The binder, a nanobody, covered a patch of a DUF1801 domain-containing protein made up of one side of a helix, the adjoining strands, a short loop and the start of the chain. This surface mixed nonpolar side chains with charged ones and exposed backbone. All structures here were computed, and every statement about binding is a prediction from a modelled interface, not a measurement.

Target sequence: MPDRYRAVGERLHEIIKASSLALTPKVWYGMPGYAKDGKVVVFFRGAADERYMTLGFNETAHLDEGGLWPTAYALKELTAVEEAKIIEIVKRAVG

Starting nanobody: QVQLQESGGGLVQAGGSLRLSCTASGRTSSIIEYGWFRQAPGKEREFVATVLWLFDITDYADSVKGRFTISRDNAKNTVYLQMNSLKPEDTAVYYCAARLTTDGMDPYYYDYWGQGTQVTVSS

Here is the predicted structure of the unmutated complex.
Amino acid sequence: MPDRYRAVGERLHEIIKASSLALTPKVWYGMPGYAKDGKVVVFFRGAADERYMTLGFNETAHLDEGGLWPTAYALKELTAVEEAKIIEIVKRAVG
Amino acid sequence: QVQLQESGGGLVQAGGSLRLSCTASGRTSSIIEYGWFRQAPGKEREFVATVLWLFDITDYADSVKGRFTISRDNAKNTVYLQMNSLKPEDTAVYYCAARLTTDGMDPYYYDYWGQGTQVTVSS
């Protein structure tokens, strides 16, 4: 992960870990992943050539809502607003 | 271009310990993850342990959990594998590997590999 995303990534790691006791940090395709029962539910990446970090959710996430819902978010800035929103989404994804 | 050099292998009795080292050289600033793999004669290479370089997140094969510990020294571009309570079944050539990308379809894909170091555990 490039240096410009380091501080945001370190904060994301702490937020996601704190969002649910069911999540265990895991290495997932070179990215921080967070698994429930051995299956990664949420992960994030921030590659040097990308305009934003990605917060992504796997099929195991409990995010179903109607016939269409997002499974990934672009993150350019991590203020208290984004933090609260991420905590809510991660808790819901874990179920 | 990255080169990986393993060291610390050898002969040890069952129940003993060894510490493997892997030092990276070349364009090391792009490395995001280090791994240890092992291959016993006549078997496929298998995953042992991995660590993300930026975060202190590790993962282990079930067969080594509680006995092996991966760690890193960022200043020396070095990753370690502390192997305790060794068993004859741990006998293998141990390879260090480095990952530079989050792309790919294989969670155990690594861009660079060392030449390996032999670990032999006698009963």
């Amino acid at each position: 992960m490039p240096d410009r995303y380091r501080a945001v990534g370190e904060r994301l790691h702490e937020i996601i870990k704190a969002s649910s006791l069911a999540l265990t940090p895991k290495v997932w395709y070179g990215m921080p992943g967070y698994a429930k029962d051995g299956k990664v539910v949420v992960f994030f990446r921030g590659a040097a050539d990308e305009r934003y970090m990605t917060l992504g959710f796997n099929e195991t996430a409990h995010l179903d809502e109607g016939g269409l819902w997002p499974t990934a978010y672009a993150l350019k800035e991590l203020t208290a607003v984004e933090e609260a929103k991420i905590i809510e989404i991660v808790k819901r994804a874990v179920g | 271009q990255v080169q990986l050099q393993e060291s610390g292998g050898g002969l040890v009795q069952a129940g003993g310990s060894l510490r493997l080292s892997c030092t990276a050289s070349g364009r090391t600033s792009s490395i995001i993850e280090y791994g240890w793999f092992r291959q016993a004669p006549g078997k496929e290479r298998e995953f042992v342990a991995t660590v993300l370089w930026l975060f202190d997140i590790t993962d282990y094969a079930d067969s080594v959990k509680g006995r092996f510990t991966i760690s890193r020294d960022n200043a020396k571009n070095t990753v370690y594998l502390q192997m305790n309570s060794l068993k004859p079944e741990d006998t293998a050539v141990y390879y260090c590997a480095a990952r530079l990308t989050t792309d790919g379809m294989d969670p155990y894909y690594y861009d660079y590999w060392g030449q390996g170091t032999q670990v032999t555990v006698s009963s």

Residues are numbered sequentially along each chain, not by an antibody scheme. All three binding loops of the nanobody, CDR1, CDR2 and CDR3, reached the target. Each variant carried one mutation and was compared with the parent, meaning the best design up to that point.

## Leu54→Tyr

The mutation Leu54→Tyr, in CDR2, was predicted to boost binding. Tyrosine rested against the target's Met1 and Arg6, as leucine had. Nearby, binder Leu52 gained contact with target Met31, while binder Phe55 lost touch with target His13. A flat aromatic ring may offer methionine and arginine a better surface than leucine does. This variant became the parent.

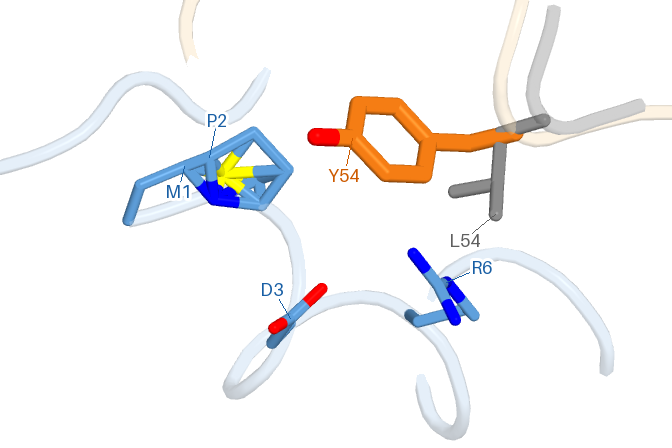
Leu54→Tyr near target Met1 and Arg6, with the old side chain in gray, the new one in orange and target residues in blue. Only one of the repeated predictions is pictured each time, with dashes for its possible hydrogen bonds; the discussion ignores those that don't recur across predictions.

## Ile57→Leu

Ile57→Leu, also in CDR2, left predicted binding about the same. Isoleucine had spanned the target's His13, Pro25, Lys26, Val27 and Pro32, whereas leucine kept only Val27 and Pro32. Elsewhere, the backbone of binder Tyr54 formed a hydrogen bond with target Arg6, and binder Phe55 regained target His13. These gains may have offset the smaller footprint. The parent kept Ile57.

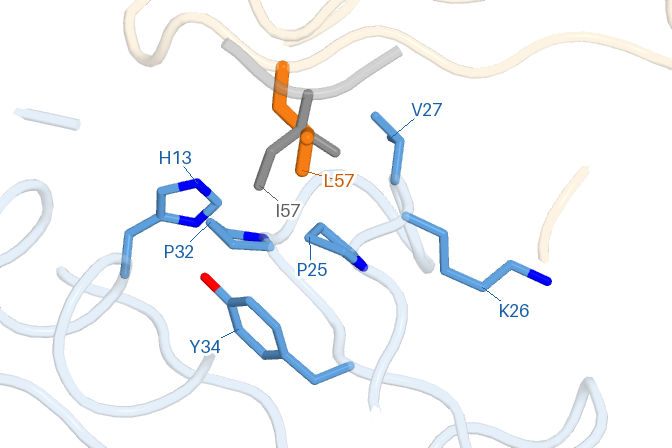
Ile57→Leu beside target His13, Pro25, Lys26, Val27 and Pro32.

## Phe55→Leu

With Phe55→Leu in CDR2, the modelled interaction was essentially unchanged. Both side chains met the target's Glu10, Pro32 and Phe44, and leucine traded Gly9 for His13 on the helix. A sizeable hydrophobic group therefore seemed sufficient here, with or without a ring. Phe55 was retained.

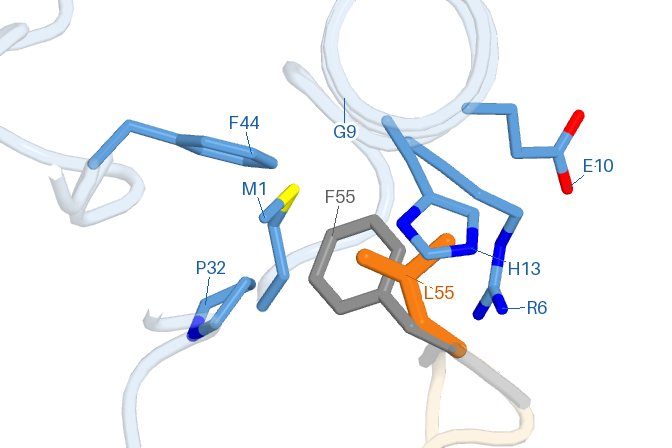
Phe55→Leu among target Gly9, Glu10, His13, Pro32 and Phe44.

## Arg99→His

In CDR3, Arg99→His was computed to be highly unfavorable. The parent's arginine lay against Tyr29 in the target's loop, but the variant could not be placed reliably on the target. Histidine is shorter and usually neutral, so it may have lacked the reach or charge that suited the tyrosine ring. The mutation was dropped.

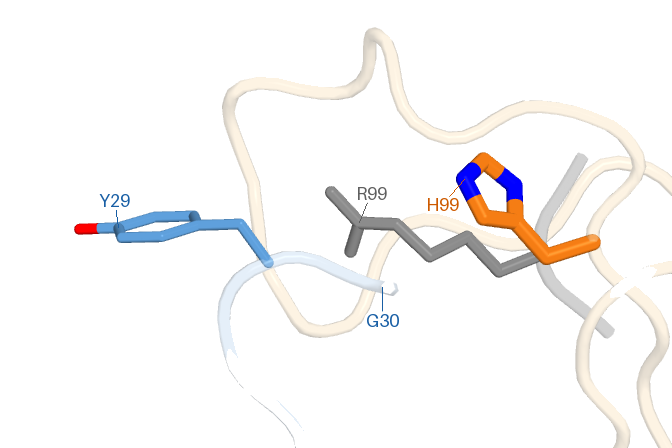
Arg99→His next to target Tyr29 and Gly30.

## Leu52→Tyr

The modelled interaction got weaker with Leu52→Tyr in CDR2. Leucine had nestled among the target's Val27, Gly30, Met31 and Pro32, and tyrosine held only Val27 and Pro32. Hydrogen bonds also disappeared between binder Glu33 and the target's Gly30 backbone, and between binder Thr102 and target Arg45. New contacts from binder Phe55 to target His13 and binder Arg99 to target Gly30 did not compensate. The ring probably fitted this spot poorly, and Leu52 stayed.

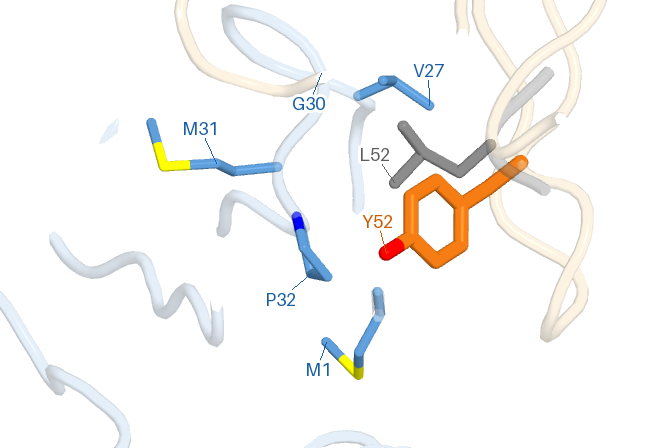
Leu52→Tyr alongside target Val27, Gly30, Met31 and Pro32.

## Arg99→Gly

Arg99→Gly was predicted to diminish binding sharply. Glycine left no side chain to cover target Tyr29, and the position of the nanobody became uncertain. Both the missing contact and the added flexibility of CDR3 could have contributed. The parent was unchanged.

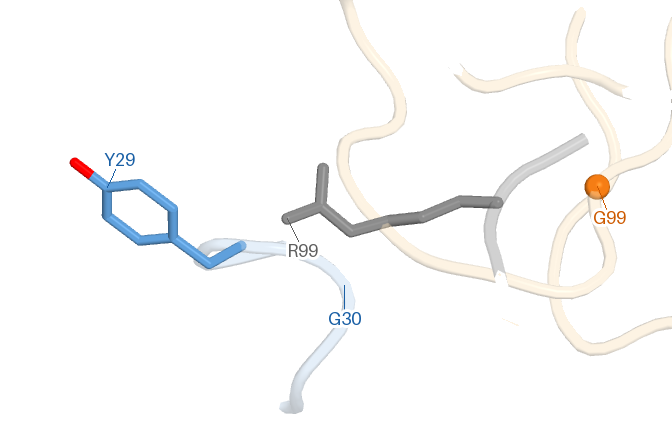
Arg99→Gly close to target Tyr29 and Gly30.

## Thr50→Asn

Thr50→Asn, at the start of CDR2, was computed to be favorable. Threonine and asparagine each touched target Val27, and no new hydrogen bond to the target appeared, so the contacts did not explain the gain. Asparagine branches farther from the backbone and may simply have sat more comfortably. Asn50 joined Tyr54 in the new parent.

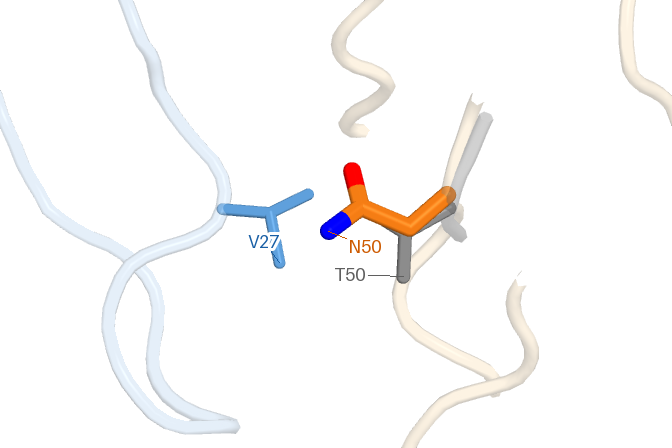
Thr50→Asn facing target Val27.

## Tyr54→Phe

Tyr54→Phe made little difference to predicted binding. The ring still lay against the target's Met1 and Arg6, and the backbone of binder Met105 gained a hydrogen bond to target Tyr29. Since removing the hydroxyl had no clear cost, the earlier advantage over leucine probably came from the ring. Tyr54 was kept.

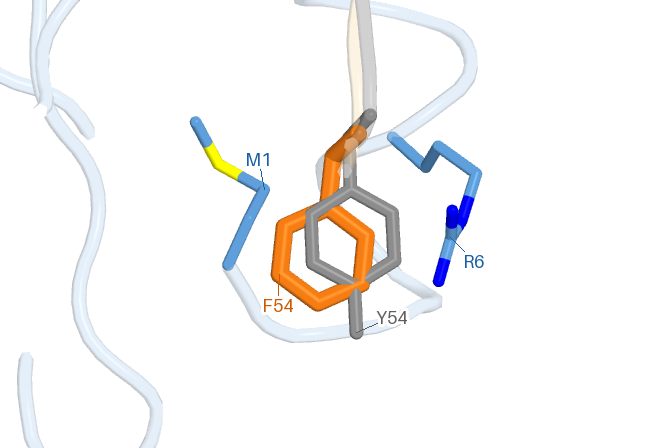
Tyr54→Phe beside target Met1 and Arg6.

## Asn50→His

The mutation Asn50→His was computed to be roughly neutral. Histidine maintained the contact with target Val27. Like asparagine, it carries a flat polar group just beyond its first side-chain carbon, which may explain why one could stand in for the other. Asn50 remained.

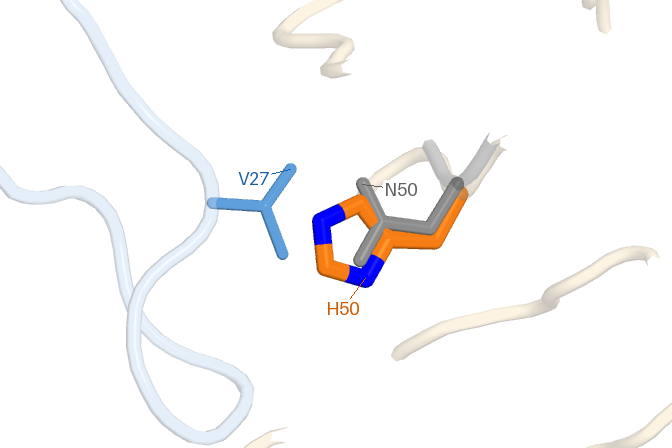
Asn50→His opposite target Val27.

## Arg99→Tyr

Arg99→Tyr made the modelled interaction much weaker. The new side chain still reached target Tyr29 and also touched target Gly30, so lost contact could not account for the result. Arginine's positive charge, which can interact favorably with an aromatic face, or its flexibility may have mattered more than bulk. The variant was set aside.

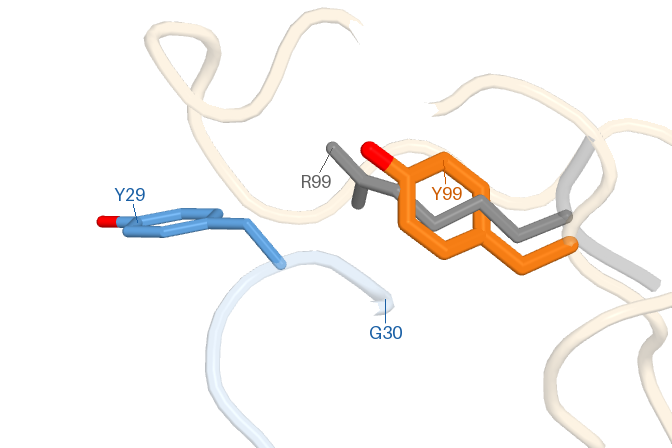
Arg99→Tyr by target Tyr29 and Gly30.

## Asn50→Trp

A large drop in binding was predicted for Asn50→Trp. Where asparagine had met target Val27, tryptophan gave no dependable arrangement of the complex. Threonine, asparagine and histidine had all been accommodated, which suggested that the double ring exceeded the available space. Asn50 stayed in place.

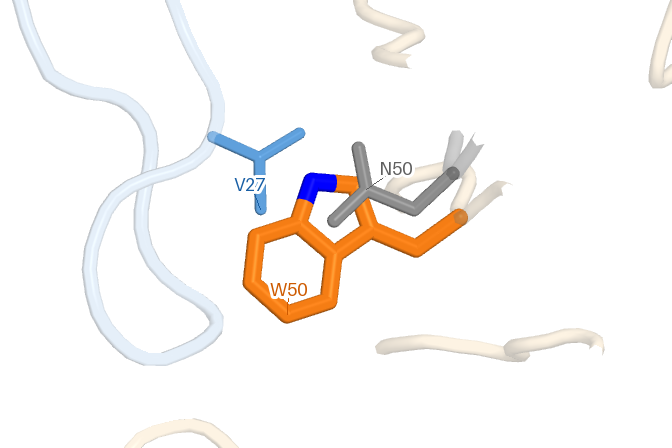
Asn50→Trp near target Val27.

## Leu52→Val

Leu52→Val was computed to be strongly unfavorable. Valine retained the target's Val27 and Pro32 but lost Gly30 and Met31. Tyrosine had lost the same partners at a smaller predicted cost, so those contacts were unlikely to be the whole explanation. Valine branches right next to the backbone, a shape that may have suited the site poorly. Leu52 was retained.

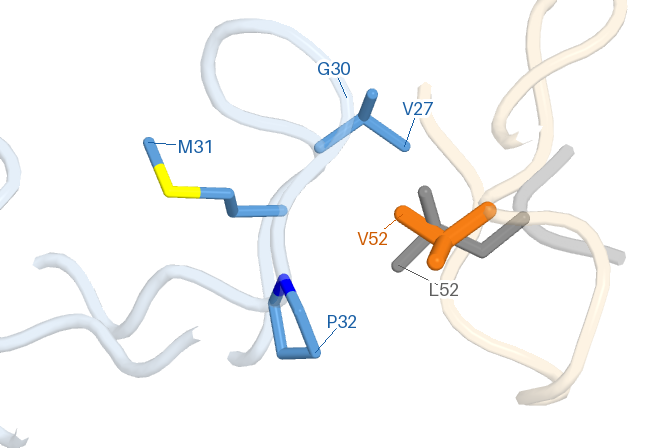
Leu52→Val amid target Val27, Gly30, Met31 and Pro32.

## Arg99→Ile

With Arg99→Ile, the modelled interaction became far weaker. Isoleucine gave up target Tyr29 and found no lasting partner. Binder Ile32 also lost contact with target Gly30, and binder Glu33 and Asp59 lost their hydrogen bonds to the target backbone at Gly30 and Val27, respectively. Arginine thus appeared to help seat the wider interface, a role that histidine, glycine and tyrosine had not filled either. The parent kept it.

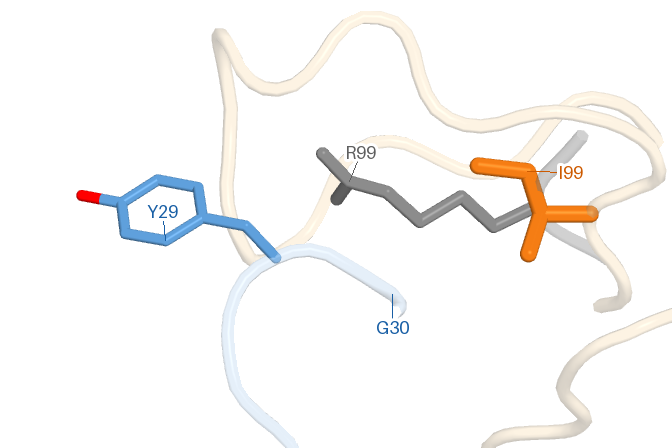
Arg99→Ile in the vicinity of target Tyr29 and Gly30.

## Ile57→Asp

Ile57→Asp was predicted to diminish binding greatly. Isoleucine had covered a largely nonpolar patch around the target's Pro25, Val27 and Pro32, and with aspartate no trustworthy binding geometry emerged. Burying a charged group against such a surface is costly because it must shed water without gaining polar partners. Together with the tolerance for leucine, this suggested a need for hydrophobic character. Ile57 remained.

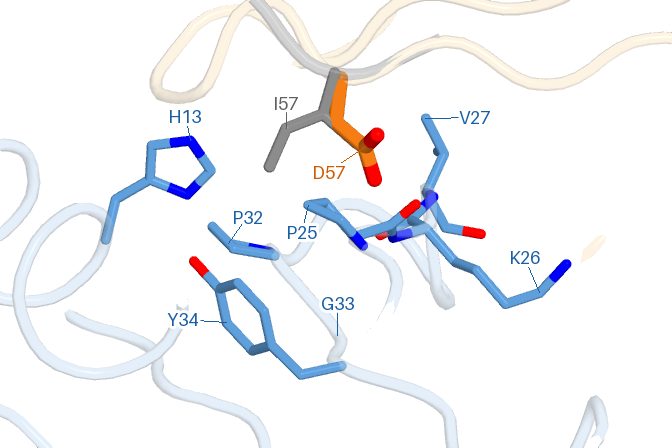
Ile57→Asp, with the variant laid onto the parent's pose, near target His13, Pro25, Lys26, Val27 and Pro32.

## Glu33→Tyr

In CDR1, Glu33→Tyr was computed to be very unfavorable. Glutamate had leaned on the target's Val27 and Gly30 and formed a hydrogen bond with the Gly30 backbone. The variant's placement on the target was unresolved. A bulky, rigid tyrosine probably could not reproduce the geometry of that bond. The mutation was not carried forward.

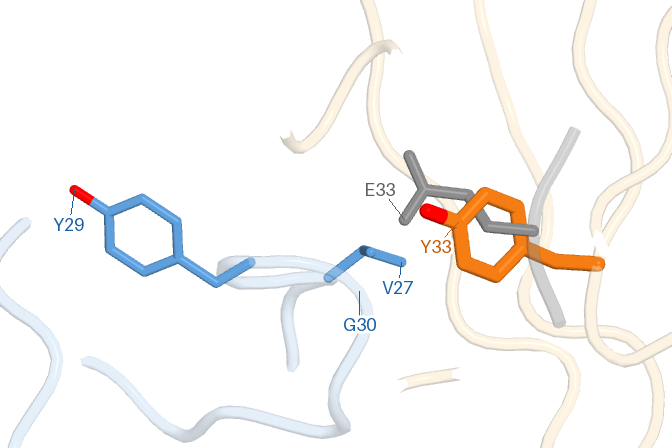
Glu33→Tyr next to target Val27, Tyr29 and Gly30.

## Trp53→Arg

The modelled interaction got stronger with Trp53→Arg in CDR2. Neither side chain made persistent contact with the target, so the contacts offered no explanation. Replacing a large aromatic group with a flexible, charged one might have altered the loop's shape or its longer-range electrostatics. This variant, carrying Asn50, Arg53 and Tyr54, became the parent.

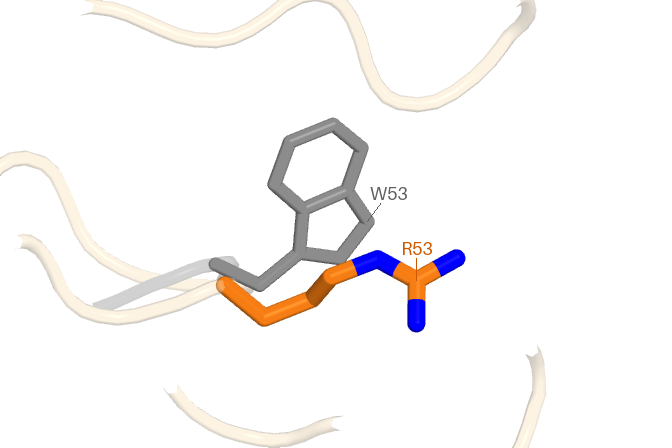
Trp53→Arg, with no target residue close enough to be drawn.

## Leu52→Ile

Leu52→Ile was predicted to diminish binding substantially. Isoleucine touched the target's Val27, Gly30, Met31 and Pro32, just as leucine had, and binder Thr102 even gained a hydrogen bond to target Arg45. The contacts therefore did not explain the loss. Isoleucine shares valine's branch next to the backbone, which may have strained the local fit in both variants. Leu52 was kept.

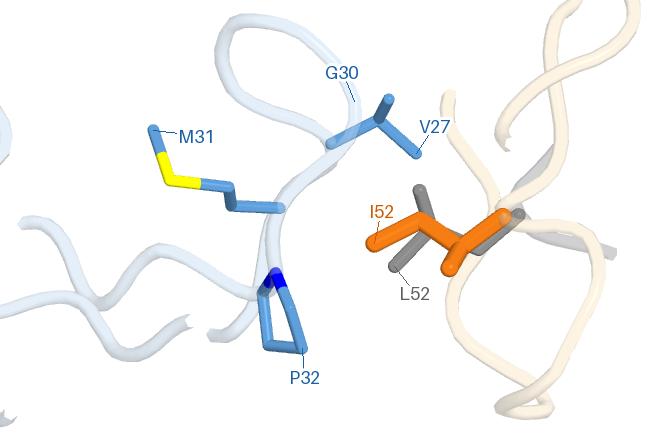
Leu52→Ile among target Val27, Gly30, Met31 and Pro32.

## What the predictions favored

The best design overall combined Thr50→Asn, Trp53→Arg and Leu54→Tyr, all in CDR2. It was predicted to bind far more strongly than the starting nanobody, and its interface was modelled with confidence.

Final nanobody: QVQLQESGGGLVQAGGSLRLSCTASGRTSSIIEYGWFRQAPGKEREFVANVLRYFDITDYADSVKGRFTISRDNAKNTVYLQMNSLKPEDTAVYYCAARLTTDGMDPYYYDYWGQGTQVTVSS

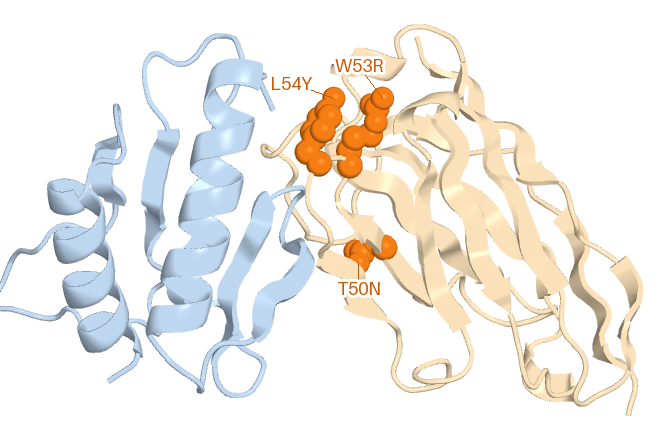
The whole final complex, with the target in pale blue, the binder in pale orange and the side chains that differ from the start as orange spheres.

The interface centered on the target's stretch from Pro25 to Pro32. There the predictions favored binder Leu52 against Val27, Gly30, Met31 and Pro32, binder Glu33 bonded to the Gly30 backbone, and binder Arg99 against Tyr29. No replacement tried at these positions matched the original residue. Binder Ile32, Asp59, Thr102 and Pro107 also touched this stretch but were never varied.

Around that core, the predictions allowed more choice. They favored a hydrophobic residue at binder position 55, either phenylalanine or leucine, against target Pro32, Phe44 and the helix, and isoleucine or leucine at 57 against target Val27 and Pro32. Position 54 did best with an aromatic ring beside target Met1 and Arg6, and position 50 with a moderately sized polar residue, asparagine or histidine, beside target Val27. At 53, arginine was preferred to tryptophan despite lacking a steady target partner.

The predictions argued against tryptophan at binder position 50, aspartate at 57, tyrosine at 33 and giving up the arginine at 99. At 52, they disfavored tyrosine and, more strongly, valine and isoleucine, so even a swap that preserved both hydrophobicity and contacts was best avoided there.